Student: What is the target, and where does the binder sit?

Tutor: It is a DUF4303 domain-containing protein from Pasteurella, possibly just one domain of it. The binder, a nanobody, sits on a helical surface of mixed polar and hydrophobic side chains.

Student: Here are the sequences, each numbered sequentially, without an antibody numbering scheme.

Target: MSYNLKNLEEVIANKLQEAVHIYKNRELKVLDIGIFPWHKSIEISLLFSDEKVDVDDIAAWENYNFSDIYEGKWQEAQIIGDEMYQVWEKECNVIPILEDFAEAVSSDTVTNIIKMFNLAPDFVVQLLNPDDSESKNFISKKFN

Starting nanobody: EVQLVESGGGLVQAGGSLRLSCVASGINANLDAAAWYRQPPGNERDWVATIVDDVTFYADSVKGRFTVSRDNAKNTLYLQMNSLEPEDTATYYCWDVVTKIWGQGTLVTVSS

This is the structural model for those sequences.
């Protein structure tokens, strides 16, 4: 089964490593990890300091869903998406899945890749419950 | 202060192999999270490979030909380069992710 902590870490780290290369000259202000089990999707979004958009309006970010739903390049995420859908469908509860991804994103493997970005002084990684407009951030790790 | 020193560069014919080393020294120096970059003549530095603990990542242009590894006992990062092409000609730098320190670089020239 591909839905396990180590594989979550590696899939996220691998996609972020691609982004580090692409955006080497931009200052990263927010990294959003979007988890939507009912859509079988993991959606990584990037907000850079030079953007003039509302931080809370993720869909308006220039690099909303950078990780790519439209090119099929992230096959490992599709496998995890299918499996997390099965987990979610059984209990109809997103919270344990958000906690699993929060643990993966907080790992040394993923956080060391995040540190490769040019990070803003007030940089934030966020993982929010998409069904809760007042969601806490499931990521507590600090990067400054 | 942490210092990184690359070595192992040189002239090699296309199709050949070369192994680069990067030795980390200084108080609390380690290479738990480190990367190789390269700068072709007249161009920007480009990412080549990253190692974080036991997980490795590679740029598409080198995947399958280059291997990054680490020897913690020697505090040394390696880059094994096989099937070298003239496009691999560059100054190669190691980079410490945590300290953001660069090495001085080692020149690799691949002749056709």
């Amino acid at each position: 089964m591909s839905y396990n902590l180590k594989n979550l870490e590696e899939v996220i780290a691998n996609k972020l490593q691609e982004a580090v290369h692409i955006y080497k000259n931009r200052e990263l202000k927010v990294l959003d990890i979007g988890i939507f089990p009912w859509h079988k999707s993991i959606e990584i979004s990037l907000l850079f300091s030079d953007e003039k958009v509302d931080v809370d309006d993720i869909a308006a970010w220039e690099n909303y869903n950078f990780s790519d739903i439209y090119e099929g390049k992230w096959q490992e995420a599709q496998i995890i998406g299918d499996e997390m859908y099965q987990v979610w469908e059984k209990e109809c509860n997103v919270i344990p899945i958000l906690e699993d991804f929060a643990e993966a994103v907080s790992s040394d493997t993923v956080t060391n890749i995040i540190k490769m970005f040019n990070l803003a002084p007030d940089f934030v990684v966020q993982l929010l419950n998409p069904d809760d407009s007042e969601s806490k951030n499931f990521i507590s790790k600090k990067f400054n | 202060e942490v210092q990184l020193v690359e070595s192992g560069g040189g002239l090699v014919q296309a199709g050949g192999s070369l192994r680069l080393s990067c030795v980390a020294s200084g108080i609390n120096a380690n290479l738990d999270a480190a990367a190789w970059y390269r700068q072709p003549p007249g161009n920007e530095r480009d990412w080549v490979a990253t190692i974080v603990d036991d997980v490795t990542f590679y740029a598409d242009s080198v995947k399958g030909r280059f291997t990054v590894s680490r020897d913690n006992a020697k505090n040394t990062l390696y880059l094994q380069m096989n099937s070298l092409e003239p496009e691999d000609t560059a100054t190669y730098y190691c980079w410490d992710v945590v300290t953001k320190i660069w090495g001085q670089g080692t020149l690799v020239t691949v002749s056709s």

How do they meet?

Tutor: The nanobody's CDR2 covers target A13, N14, Q17, T109, N112 and I113, while CDR3 reaches K115 and M116. Framework residues E44 and D46 form salt bridges with target K24. All structures and outcomes here are computed, with no experimental confirmation.

Student: What does V97F do in CDR3?

Tutor: Predicted binding is far weaker. The binder's valine packs against target K115 and M116, and with phenylalanine no reliable pose emerges. The ring may be too bulky for that space. The starting design remains the running best.

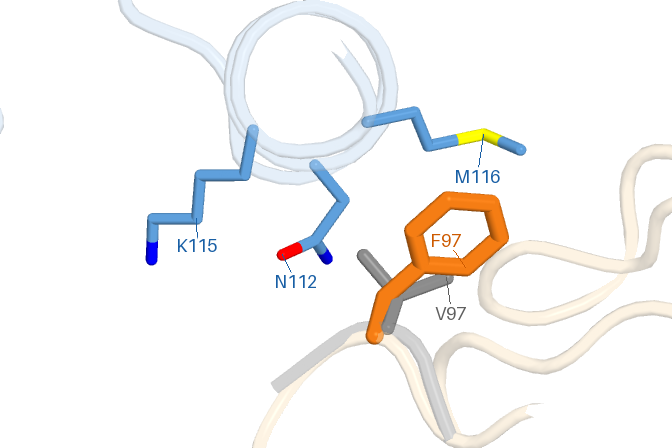
V97F laid onto the earlier pose near target N112, K115 and M116, with the old side chain gray, the new one orange and target residues blue. Here and below, any dashes link polar atoms that lie close in one sampled model; the text counts only contacts that most of the models share.

Student: And V97L?

Tutor: It is also predicted to diminish binding sharply, leaving the placement uncertain. Leucine is hydrophobic like valine, but longer and branched farther from the backbone, so shape probably matters beside target K115 and M116.

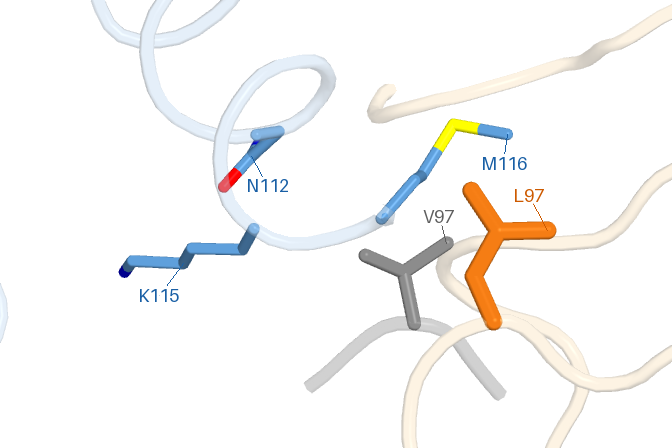
V97L with target N112, K115 and M116.

Student: What about A33R in CDR1?

Tutor: The predicted effect is strongly negative. Alanine rests against target N112, whereas the arginine design finds no convincing pose. A long, charged side chain may be hard to accommodate where a methyl group sits.

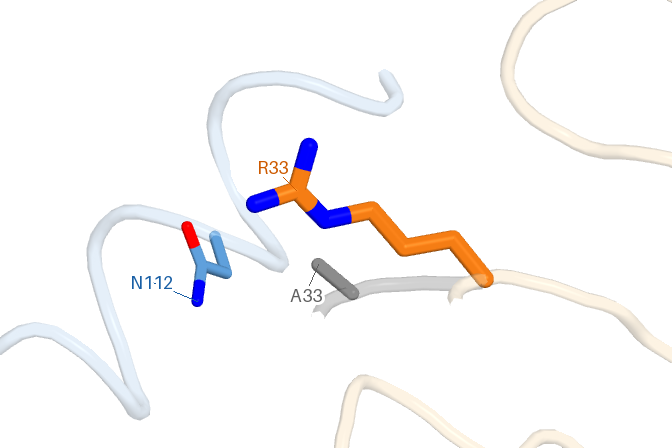
A33R beside target N112.

Student: How does T50G fare in CDR2?

Tutor: It is predicted to be very damaging. Threonine hydrogen-bonds to target Q17 and packs on M116, serving both a polar and a hydrophobic neighbor. Glycine has no side chain for either job, which plausibly explains why the model cannot settle on a pose.

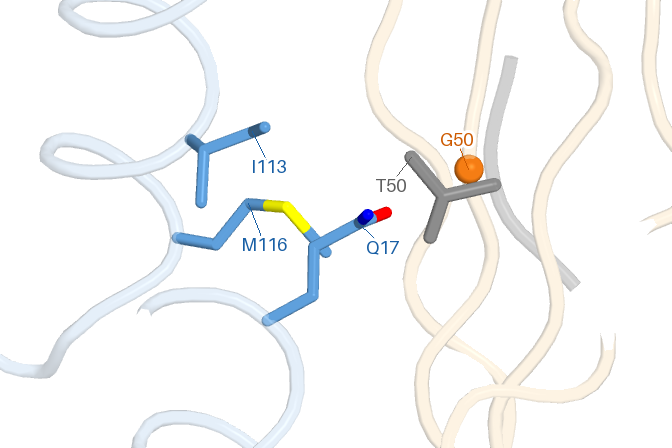
T50G with target Q17, I113 and M116.

Student: What happens with V55F, also in CDR2?

Tutor: This swap is predicted to boost binding greatly. Valine only grazes target E10 and T109, while phenylalanine packs against both and reaches K6. The ring seems to fill spare room, and even charged residues offer carbon stems to lie against. Elsewhere, binder D53 gains a hydrogen bond to target T109, and binder V97 meets N112. This becomes the running best.

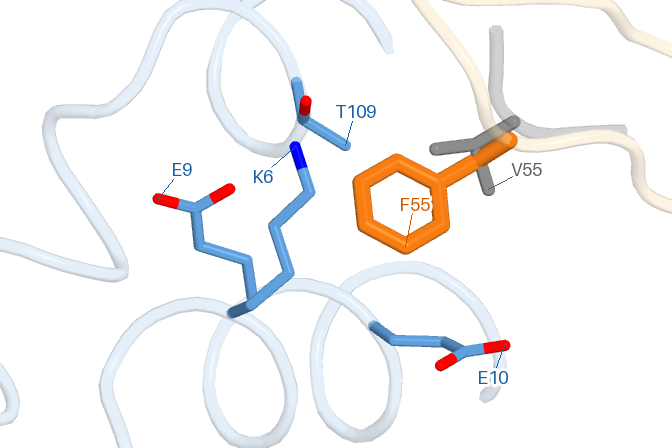
V55F among target K6, E9, E10 and T109.

Student: With F55 in place, what does V97L do?

Tutor: Predicted binding is much weaker than for the running best. Valine here lies against target N112 and M116, and leucine again yields no dependable pose. The gain in CDR2 apparently does not make this position more forgiving.

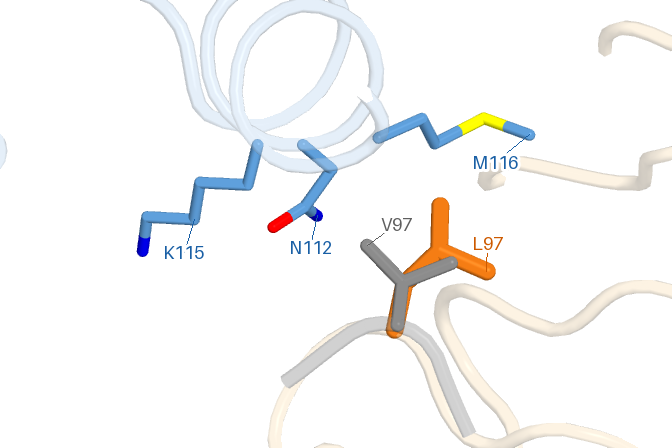
V97L in the F55 design, with target N112, K115 and M116.

Student: And A35L in CDR1?

Tutor: Its predicted effect is heavily negative. Alanine just brushes target M116, and leucine packs against it. Binder W47 gains contact with target H21, and binder T50 and F57 with Q17. However, binder W95 loses M116, and binder E44 loses its salt bridge to K24. Leucine may displace the tryptophan, so filling this gap could cost more than it adds.

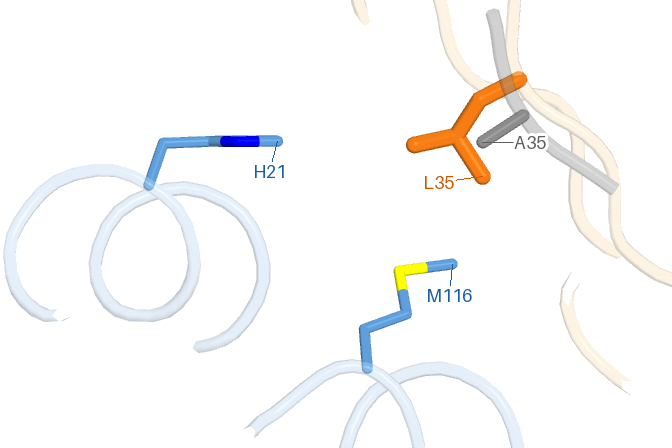
A35L near target H21 and M116.

Student: What does F57L do in CDR2?

Tutor: It is predicted to diminish binding severely. Phenylalanine spans target A13, N14 and I113, but leucine keeps only I113. The pose shifts, breaking binder D46's salt bridge to K24 and binder D53's hydrogen bond to T109. A broad ring may be needed to brace the nanobody here.

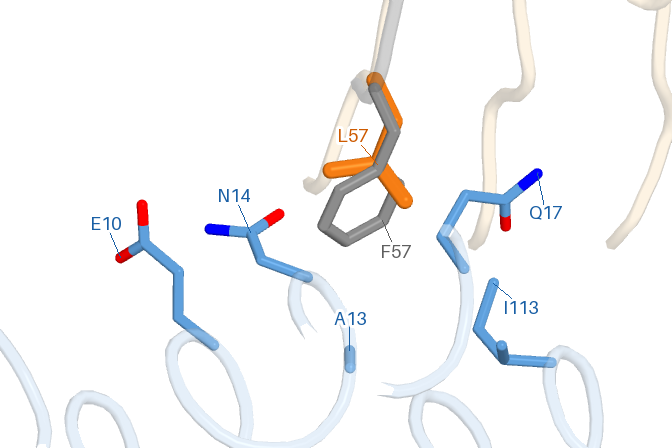
F57L with target E10, A13, N14, Q17 and I113.

Student: And F57N?

Tutor: Predicted binding is far weaker, and no trustworthy pose remains. Asparagine can form hydrogen bonds, but it probably lacks the nonpolar surface to cover target A13 and I113 as phenylalanine does.

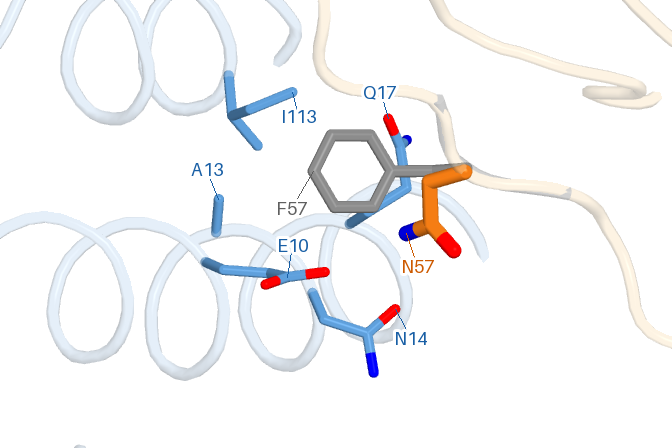
F57N laid onto the earlier pose, with target E10, A13, N14, Q17 and I113.

Student: What about F57W?

Tutor: That is predicted to be advantageous. Tryptophan keeps target A13 and I113, adds Q17 and hydrogen-bonds to N14. Its larger ring system carries an NH donor, which seems well suited to a hydrophobic patch bordered by amides. Binder W47 and T50 gain packing on H21 and Q17 respectively, although binder V97 loses N112. The running best now carries F55 and W57.

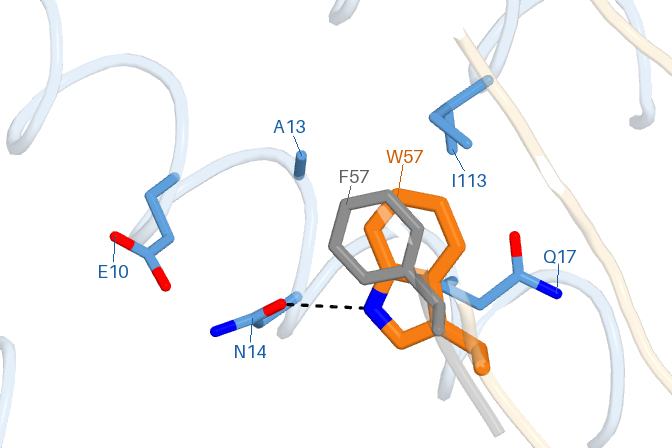
F57W with target E10, A13, N14, Q17 and I113.

Student: How does A33L/F55R compare?

Tutor: Predicted binding is weaker. The nanobody adopts a different pose, with its residue 33 moving from target N112 to H21. Its residue 55 leaves E10 and T109 and only skims M116. Arginine might seem a natural partner for E10, but that pairing does not appear. Either swap could be responsible for the move.

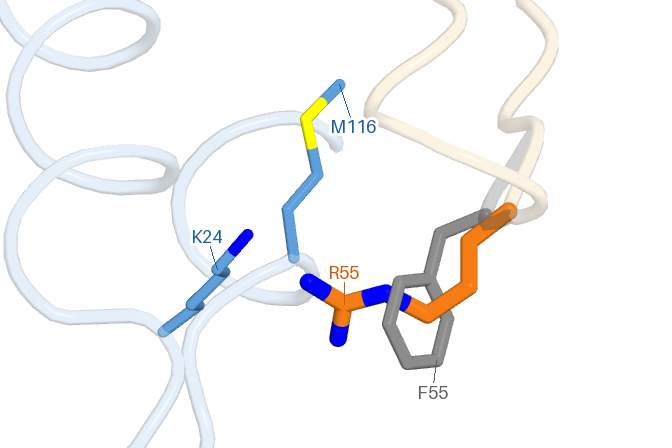
F55R with target K24 and M116, the old binder laid onto the new pose.

Student: And A33Y/T50E?

Tutor: The pair is predicted to be highly damaging. Tyrosine still packs on target N112. Glutamate retains packing on Q17 and M116, but hydrogen-bonds to H21 instead of Q17, and binder V97 loses K115. Those modest changes hardly explain so large a drop. Crowding at 33 or a partly buried charge at 50 could contribute.

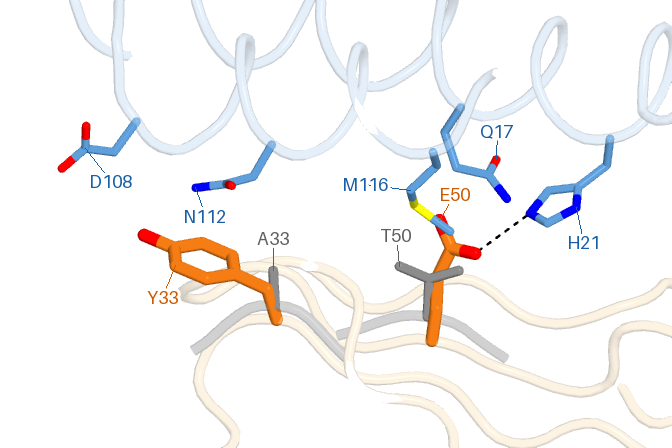
A33Y/T50E with target Q17, H21, D108, N112 and M116.

Student: What comes of A33T/F55H?

Tutor: The predicted effect is strongly negative. Threonine preserves the contact with target N112, but histidine makes only glancing contact with E10 and T109, where phenylalanine packs. Binder V52 loses I113, D53 loses its hydrogen bond to T109, and W57 loses A13. A smaller, more polar ring may loosen CDR2, though the threonine could share the blame.

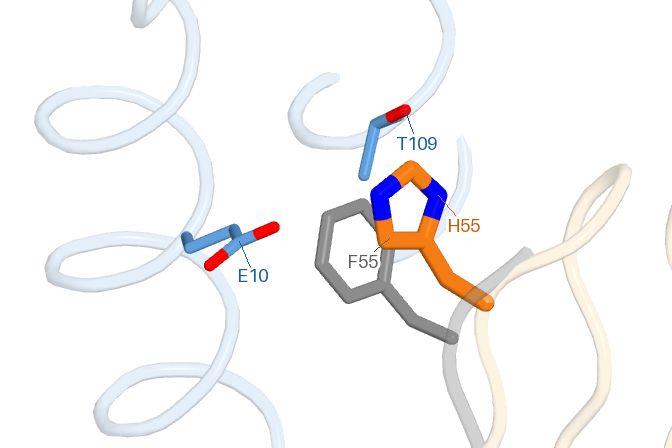
F55H beside target E10 and T109.

Student: What does A33F do alone?

Tutor: It is predicted to diminish binding greatly. Alanine's contact with target N112 gives way to an uncertain pose. Together with the arginine result, that suggests little room at this position.

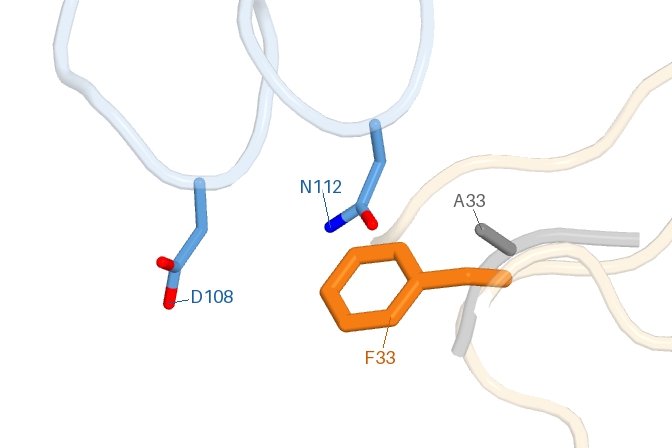
A33F near target D108 and N112.

Student: And V97T/K100T in CDR3?

Tutor: Predicted binding is much weaker. Threonine at 97, shaped like valine, still packs on target K115 and M116. Threonine at 100 loses lysine's hydrogen bond to the K115 backbone and makes no lasting target contact. It is probably too short, but the added polarity at 97 may also hurt, and this design cannot separate the two.

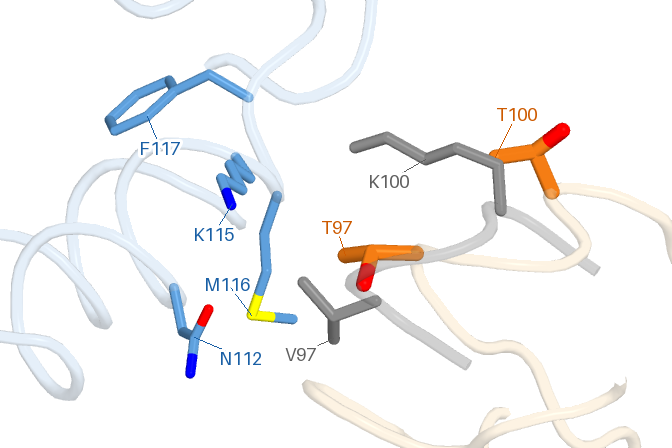
V97T/K100T with target N112, K115, M116 and F117.

Student: What about V52I/F55M in CDR2?

Tutor: The pair is predicted to boost binding. Isoleucine keeps valine's packing on target T109 and I113 and also reaches N112. Methionine retains E10 and trades T109 for A13. A little extra bulk at 52 and a flexible hydrophobic chain at 55 may fit well together, though neither can be credited alone. This becomes the running best.

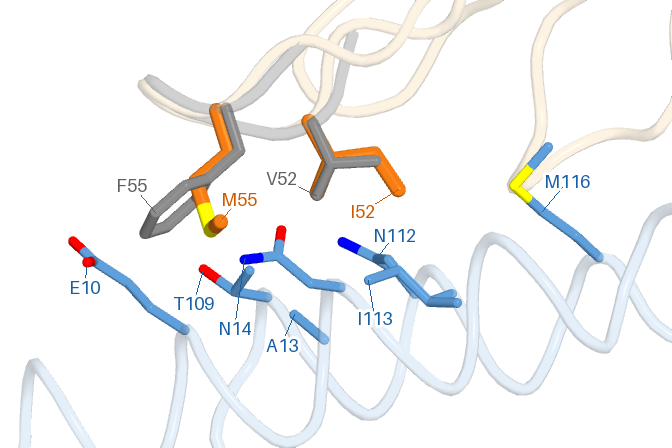
V52I/F55M with target E10, A13, N14, T109, N112, I113 and M116.

Student: Which design is best overall?

Tutor: That one, which carries V52I/V55M/F57W relative to the start. Its predicted binding is far stronger than the starting nanobody's, and its interface is modelled with confidence.

Final nanobody: EVQLVESGGGLVQAGGSLRLSCVASGINANLDAAAWYRQPPGNERDWVATIIDDMTWYADSVKGRFTVSRDNAKNTLYLQMNSLEPEDTATYYCWDVVTKIWGQGTLVTVSS

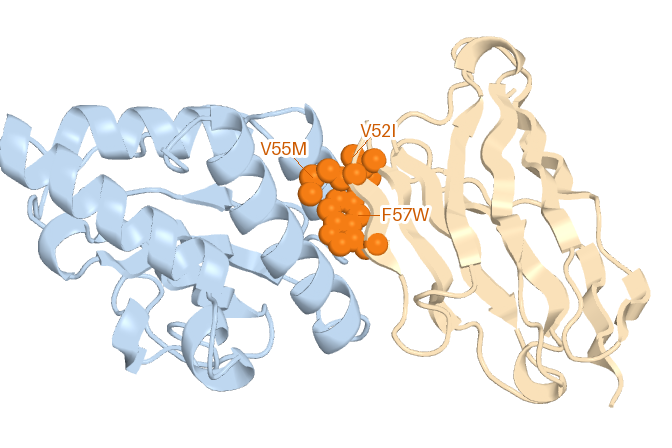
The final complex, with the target pale blue, the binder pale orange and side chains that differ from the start as orange spheres.

Student: So what does this target want from a binder?

Tutor: The predictions favor fuller hydrophobic packing from CDR2. Binder position 57 suits a large aromatic, preferably tryptophan, covering target A13, Q17 and I113 and hydrogen-bonding to N14. Position 55 suits a sizable nonpolar side chain against E10, either phenylalanine or methionine paired with isoleucine at 52, which lies on T109, N112 and I113.

Around that patch, they favor keeping the binder's hydrogen bonds from T50 to Q17, D53 to T109 and K100 to the K115 backbone, with W47 on H21 and W95 and compact V97 on M116. They disfavor extra bulk at 33, 35 and 97, glycine at 50 and smaller side chains at 57. Arginine or histidine at 55, glutamate at 50 and threonine at 97 or 100 also look unfavorable, though those appear only in paired swaps.